Researcher: An exposed valine on a helix stands out at this site on our target, an acyl-CoA thioesterase from an unclassified Sarcina. The binder is a nanobody, numbered sequentially along its chain.

Target: MIEEEMMLKETVIQKANAFSAYNHIEMTVVKKDYAEVRLELVPESMNFRGTVHGGAYFTMADMCSGIVCRTDGRSYATQHASVEYLRAADGGVLTGRGRVIHRGRTSCVVEVRITTEEDKLVFIGTFQFACIGDKTKMVLPH

Starting nanobody: QVQLVESGGGLVQAGGSLRLSCAASGSLSGIVYTGWYRQAPGKQRELVAAITSSGETVYADSVKGRFTLSRDNAKNTVYLQMNSLKPEDTAVYYCNVYKRDSYWGQGTQVTVSS

Modelled complex:
């Protein structure tokens, strides 16, 4: 079905995504206009103070938002991101949840929230994408 | 711009084997994956197998253990070895290259008779 094909295609793309794998980020949920990713924190995820590196949050959110925007079957490139680093974290597992907040003919905007195992919000970002591939848009039914 | 030329399709009895080839030419830098999709009559096109630029493979559950994807980088060619073919494998098979956009071959018919 459409969601099964979406998941399989994203699985291939994520296997090509060595940077996310190197950072211990994995895809856990993919469905229309939504995705979840998971980061098991390791010492290499930390900054010199022993808390999660700002770049680790960003990489996690960038991956998640990329998965989300492609759920309409089109190809995208990141054009802009605005992010807020809200709280430190120092271990465990982070969960990133992305959802489309706007999808236009040539653009897509995705919000990503990252939380700890205790549901503390540590990061929020807004990612803007431009459609770069098959612009014969797939209009998905309601 | 990527051009893809497929070959190797045909008619085969159930239990038989076929090997599909896809030769790629044109601008080949930046490929994320190369693979095979198939489309049976009345069904949506589905991913069968794919290989990433680093050589990692993914297979649809329906073909795992029976189909093997391989790549010859010197010839810019991928191969799909299809063993233990079943009537439900009957479809048009399309080579696909994904980079910033998808590029498709013309399709090759595989027909598996019972």
């Amino acid at each position: 079905m459409i969601e099964e094909e979406m998941m399989l295609k994203e699985t291939v793309i994520q296997k090509a995504n060595a940077f996310s794998a190197y950072n211990h980020i994995e895809m856990t949920v993919v469905k229309k206009d939504y995705a979840e990713v998971r980061l098991e924190l390791v010492p290499e995820s930390m900054n010199f103070r022993g808390t999660v590196h700002g770049g680790a949050y960003f990489t996690m959110a960038d991956m998640c938002s990329g998965i989300v925007c492609r759920t309409d079957g089109r190809s995208y490139a990141t054009q802009h991101a605005s992010v807020e680093y809200l709280r430190a974290a120092d271990g465990g597992v982070l969960t990133g949840r992305g959802r489309v907040i706007h999808r236009g003919r040539t653009s897509c905007v995705v919000e990503v929230r990252i939380t700890t195992e205790e549901d503390k919000l540590v990061f929020i970002g807004t990612f803007q994408f431009a459609c770069i591939g098959d612009k014969t848009k797939m209009v998905l039914p309601h | 711009q990527v051009q893809l030329v497929e070959s190797g399709g045909g008619l085969v009895q159930a239990g038989g084997s076929l090997r599909l080839s896809c030769a790629a030419s044109g601008s080949l830098s930046g490929i994320v994956y190369t693979g095979w999709y198939r489309q049976a009559p009345g069904k949506q096109r589905e991913l069968v197998a794919a290989i990433t630029s680093s050589g990692e493979t993914v297979y649809a559950d329906s073909v795992k253990g029976r189909f093997t994807l391989s790549r010859d980088n010197a010839k810019n060619t991928v191969y799909l070895q299809m063993n233990s073919l079943k009537p439900e494998d009957t479809a048009v098979y399309y080579c696909n290259v994904y980079k910033r956009d998808s590029y498709w071959g013309q399709g090759t018919q595989v027909t598996v008779s019972s």

How do they meet?

Modeller: The structures and binding changes here are all computed predictions, not observations. The nanobody lies against the target helix carrying Leu8, Val12, Ile13, Lys15 and Ala16. It uses Tyr33 from CDR1, Leu47 from the framework, and Ala50, Thr52 and Val58 from CDR2. Its CDR3 Tyr98 also reaches Ser75 on a target strand.

Researcher: What does Val58Gln do in CDR2?

Modeller: It is predicted to weaken binding. Val58 rests against the target's Leu8, Val12 and Lys15, whereas the glutamine candidate has no reliable pose. A polar amide probably suits this mostly greasy patch poorly.

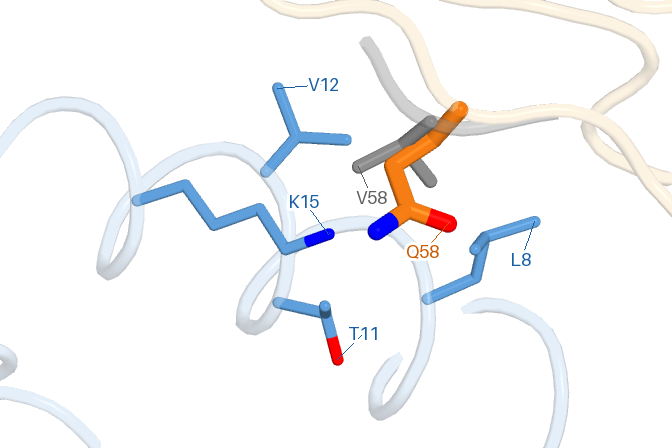
Val58Gln beside target Leu8, Thr11, Val12 and Lys15, with the old side chain gray, the new one orange and target residues blue. Throughout, dashed lines are the polar contacts of just the one model drawn; a bond that most other predictions lack is treated as absent in the text.

Researcher: And Tyr59Val, next door?

Modeller: Predicted affinity decreases, and the candidate cannot be placed with confidence. Tyr59 only grazes target Leu8, so its contacts don't explain the loss.

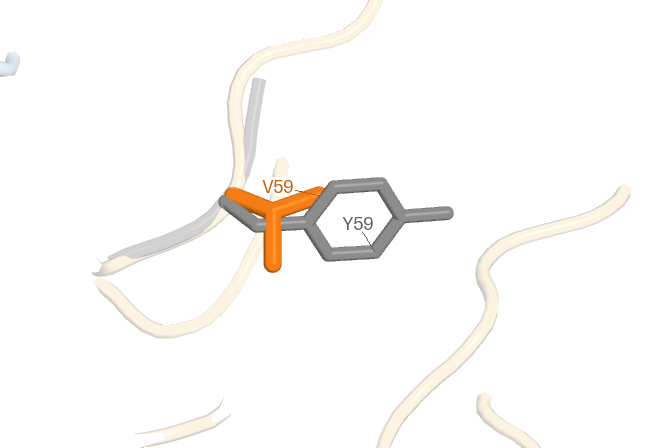
Tyr59Val overlaid on the earlier pose, with no target residue near enough to draw.

Researcher: How does Tyr33Arg fare in CDR1?

Modeller: Predicted binding is much weaker. The tyrosine ring covers the target's Val12 and Ile13, and with arginine the pose becomes uncertain. I infer that a flexible, charged chain is a poor substitute for a flat ring over these hydrophobic residues.

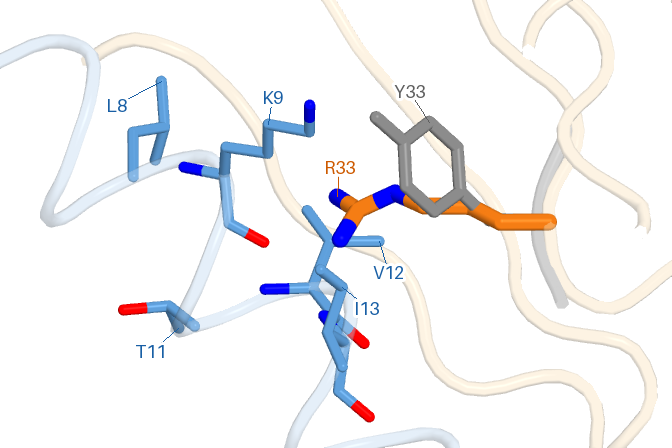
Tyr33Arg overlaid on the earlier pose, near target Leu8, Lys9, Thr11, Val12 and Ile13.

Researcher: What about Thr52Ser in CDR2?

Modeller: That is predicted to weaken binding sharply. Thr52 fits against target Lys15 and Ala16. Serine keeps the hydroxyl but lacks the methyl group, which may be what makes the fit snug, though there is no dependable pose to confirm it.

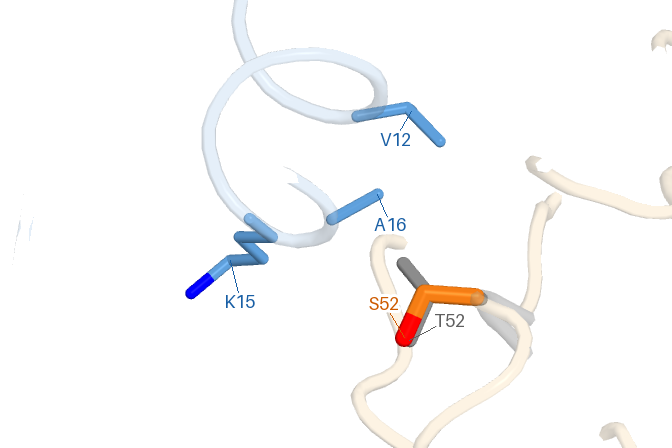
Thr52Ser overlaid on the earlier pose, near target Val12, Lys15 and Ala16.

Researcher: What happens with Tyr33Gly?

Modeller: Predicted affinity decreases steeply, again without a trustworthy pose. Glycine leaves no side chain to cover target Val12 and Ile13. Together with the arginine result, this suggests that the ring's packing is what matters.

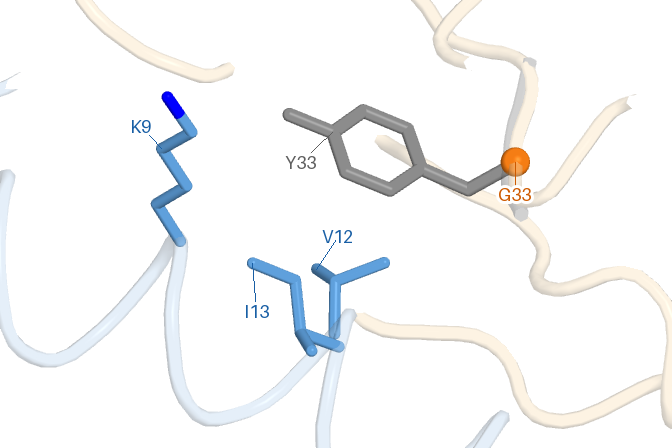
Tyr33Gly overlaid on the earlier pose, near target Lys9, Val12 and Ile13.

Researcher: And Tyr98His in CDR3?

Modeller: Predicted binding is far weaker. Tyr98 leans on target Ile13 and hydrogen-bonds to Ser75. Histidine is shorter and more polar, so it may do neither job well, but its placement is too uncertain to tell.

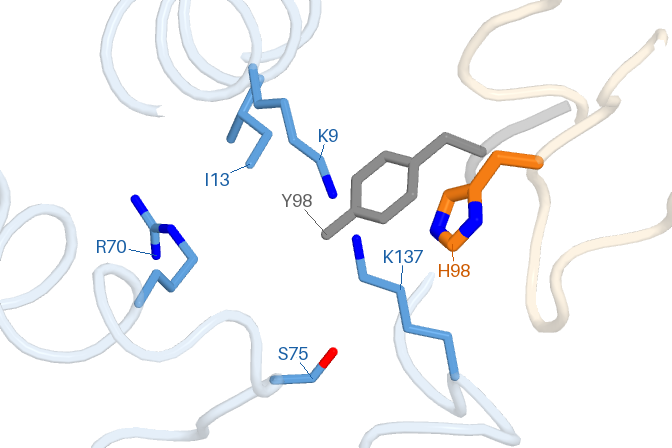
Tyr98His with target Lys9, Ile13, Arg70, Ser75 and Lys137.

Researcher: What does Ser54Asn do in CDR2?

Modeller: It is predicted to strengthen binding, and this candidate becomes the current lead. Ser54 has no lasting contact with the target, while the longer asparagine hydrogen-bonds to the backbone of target Lys15. The nanobody's Glu56 also settles against that lysine. The extra reach plausibly extends the interface.

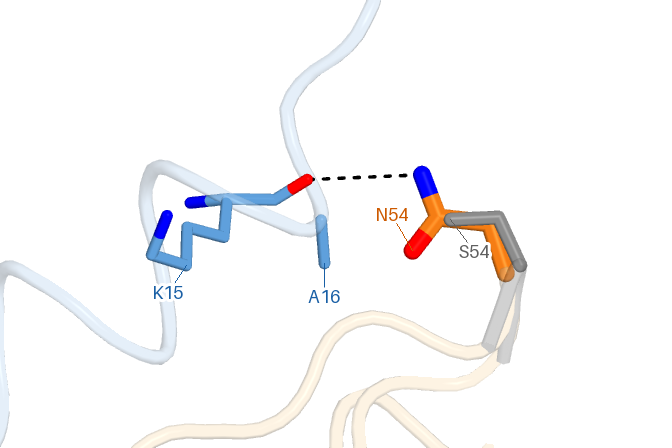
Ser54Asn beside target Lys15 and Ala16.

Researcher: How does Thr57Ile, in the same loop, compare with that lead?

Modeller: Predicted affinity is essentially unchanged, so Thr57 stays. Threonine just brushes target Lys15, and isoleucine makes no consistent contact. The added hydrophobic bulk apparently has nothing to rest on.

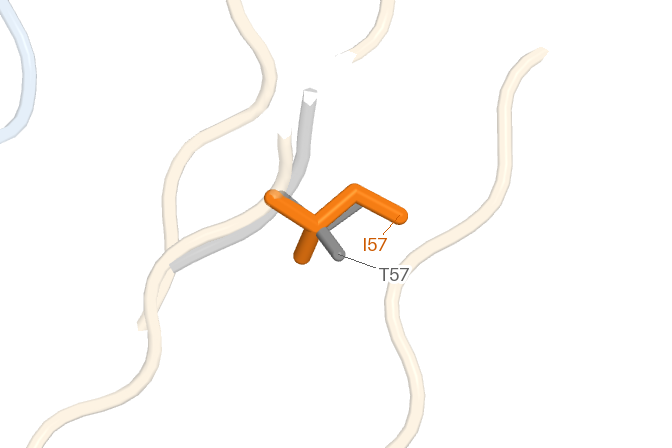
Thr57Ile, with no target residue near enough to draw.

Researcher: And Val58Ala?

Modeller: Predicted binding is weaker. Alanine only skims target Leu8, Val12 and Lys15, where valine packs against them. Elsewhere, the nanobody's Leu47 gains contact with target Lys9 and its Glu56 forms a salt bridge with Lys15, but these do not compensate. Considering glutamine too, position 58 seems to need a nonpolar side chain big enough to fill the space.

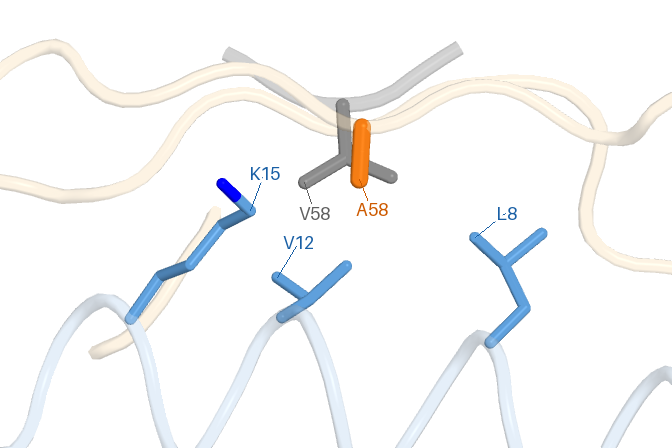
Val58Ala facing target Leu8, Val12 and Lys15.

Researcher: What about Ser102Asp in CDR3?

Modeller: Predicted affinity increases, and the mutation joins Ser54Asn in the current lead. Serine makes no stable contact, whereas aspartate forms a salt bridge with target Lys9. The nanobody's Tyr33 and Tyr98 now pack against that lysine too, although Tyr98 loses its hydrogen bond to target Ser75. Pairing the lysine's charge may hold its long chain where the rings can meet it.

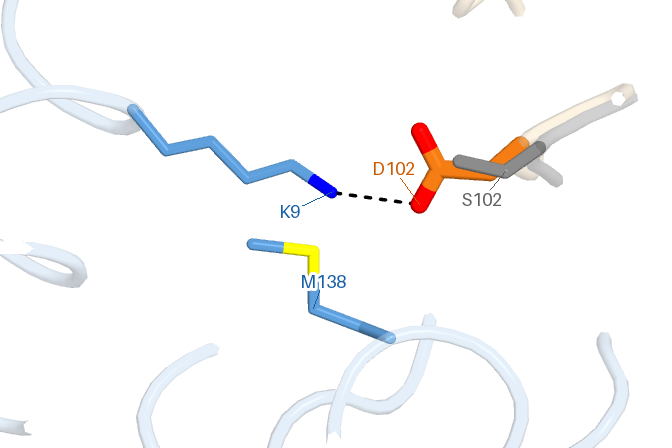
Ser102Asp with target Lys9 and Met138.

Researcher: What comes of Gly30Asn in CDR1?

Modeller: It is predicted to strengthen binding and is carried into the current lead. Neither residue touches the target consistently, so direct contacts don't explain the gain. In CDR3, however, Tyr98 regains its hydrogen bond to target Ser75, and Asp101 gains a salt bridge with target Lys137. An indirect effect on loop shape is possible.

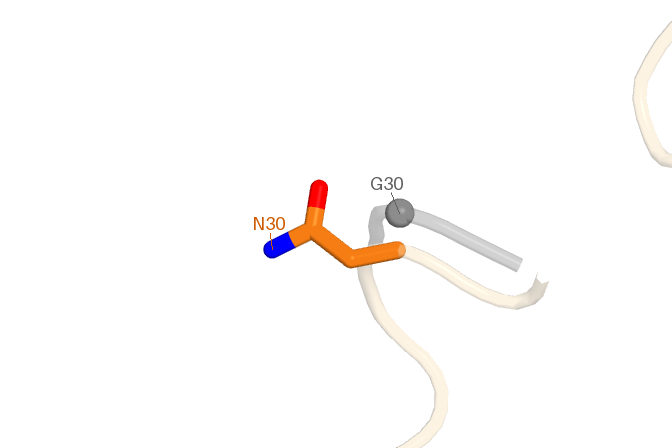
Gly30Asn, with no target residue near enough to draw.

Researcher: How does Tyr98Leu fare?

Modeller: Predicted affinity decreases greatly. Leucine still meets target Ile13 but gives up the packing on Lys9 and the hydrogen bond to Ser75. The nanobody's Asp101 also loses its links to target Asp134 and Lys137, and a new salt bridge from Glu56 to target Lys15 does not make up for it. Since histidine also falls short, tyrosine's combination of a large ring and a distant hydroxyl seems important.

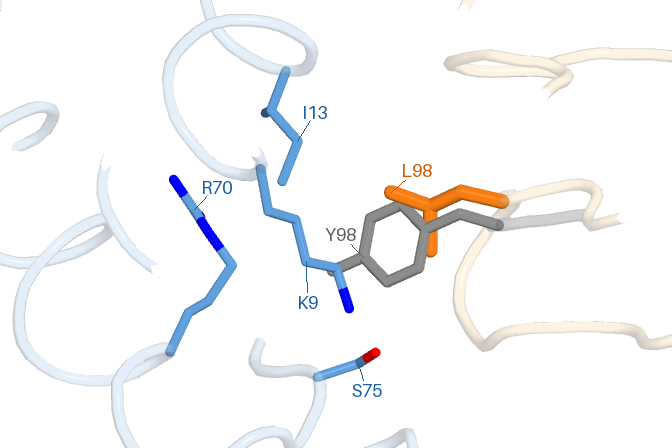
Tyr98Leu with target Lys9, Ile13, Arg70 and Ser75.

Researcher: And Asp101Trp in CDR3?

Modeller: This one is predicted to weaken binding. Asp101 sits against Gly133 in a target loop, hydrogen-bonds to the backbone of Asp134 and pairs with Lys137. Tryptophan instead lies against target Ile132 and Lys135. The nanobody's Thr52 also loses contact with target Val12, and Tyr98 loses its bond to Ser75. The new packing apparently cannot replace the polar links.

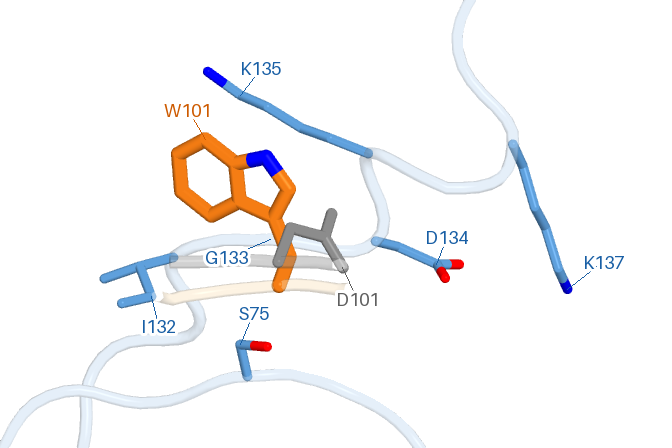
Asp101Trp with target Ser75, Ile132, Gly133, Asp134, Lys135 and Lys137.

Researcher: What about Asp101Arg?

Modeller: Predicted binding is much weaker. Arginine makes only glancing contact with target Ser75, Ile132 and Gly133, and the same Thr52 and Tyr98 contacts disappear. Like tryptophan, it cannot supply the acidic group that pairs with target Lys137. It also brings a like charge and little packing, which may account for the larger loss.

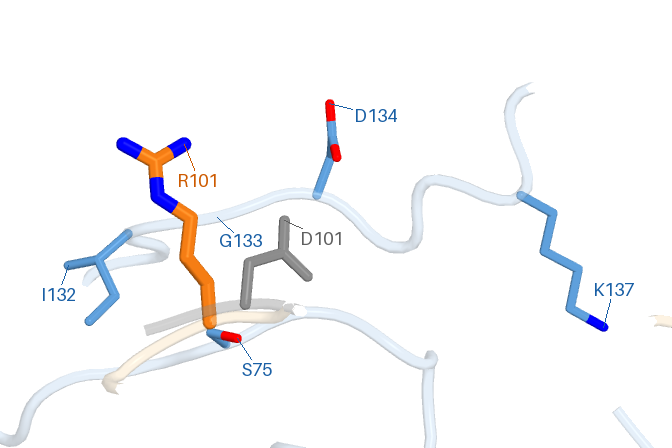
Asp101Arg with target Ser75, Ile132, Gly133, Asp134 and Lys137.

Researcher: What does Asn54Tyr do?

Modeller: Predicted binding stays about the same, and the current lead keeps asparagine. Tyrosine trades the hydrogen bond to the backbone of target Lys15 for packing on Ala16. Meanwhile, the nanobody's Thr52 loses contact with target Val12, and its Asp61 comes near the like-charged target Glu4. Position 54 may simply benefit from reaching the helix, by either kind of contact.

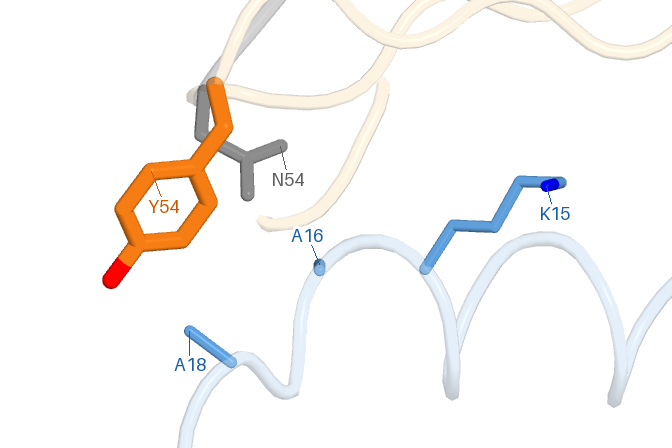
Asn54Tyr beside target Lys15, Ala16 and Ala18.

Researcher: Which design comes out best overall?

Modeller: Gly30Asn/Ser54Asn/Ser102Asp. Its predicted binding is much stronger than the starting nanobody's, though the modelled interface is only moderately certain.

Its sequence is: QVQLVESGGGLVQAGGSLRLSCAASGSLSNIVYTGWYRQAPGKQRELVAAITSNGETVYADSVKGRFTLSRDNAKNTVYLQMNSLKPEDTAVYYCNVYKRDDYWGQGTQVTVSS

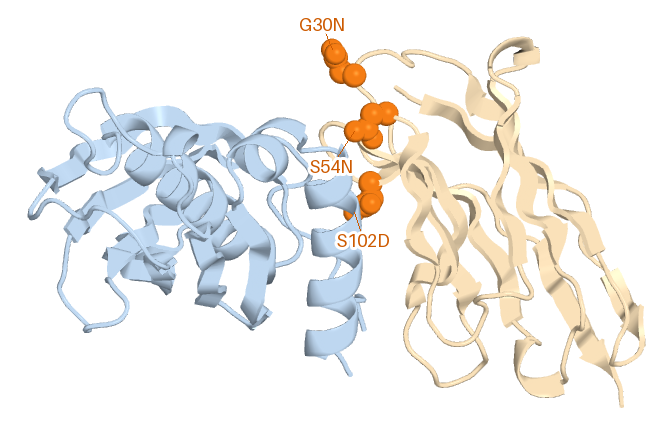
The whole final complex, with the target pale blue, the nanobody pale orange and the side chains that differ from the start as orange spheres.

Researcher: So what does this target want from a binder?

Modeller: The predictions favor close packing over the target helix around Val12 and Ile13. On the nanobody, that means tyrosines at 33 and 98, threonine at 52 and a nonpolar side chain of valine's size at 58. Leu47 and Ala50 also contact the helix, but their importance is untested.

Around that core, the predictions favor acidic partners for the target's lysines, with Asp102 facing Lys9 and Asp101 facing Lys137. Position 54 does better with a side chain that reaches target Lys15 or Ala16. Asn30 and Tyr59 are preferred for reasons their own contacts leave unclear.

The changes to avoid are shrinking the core side chains, making them more polar or charged, and putting a bulky or positive residue at 101. A new salt bridge elsewhere is not predicted to make up for lost packing in the core.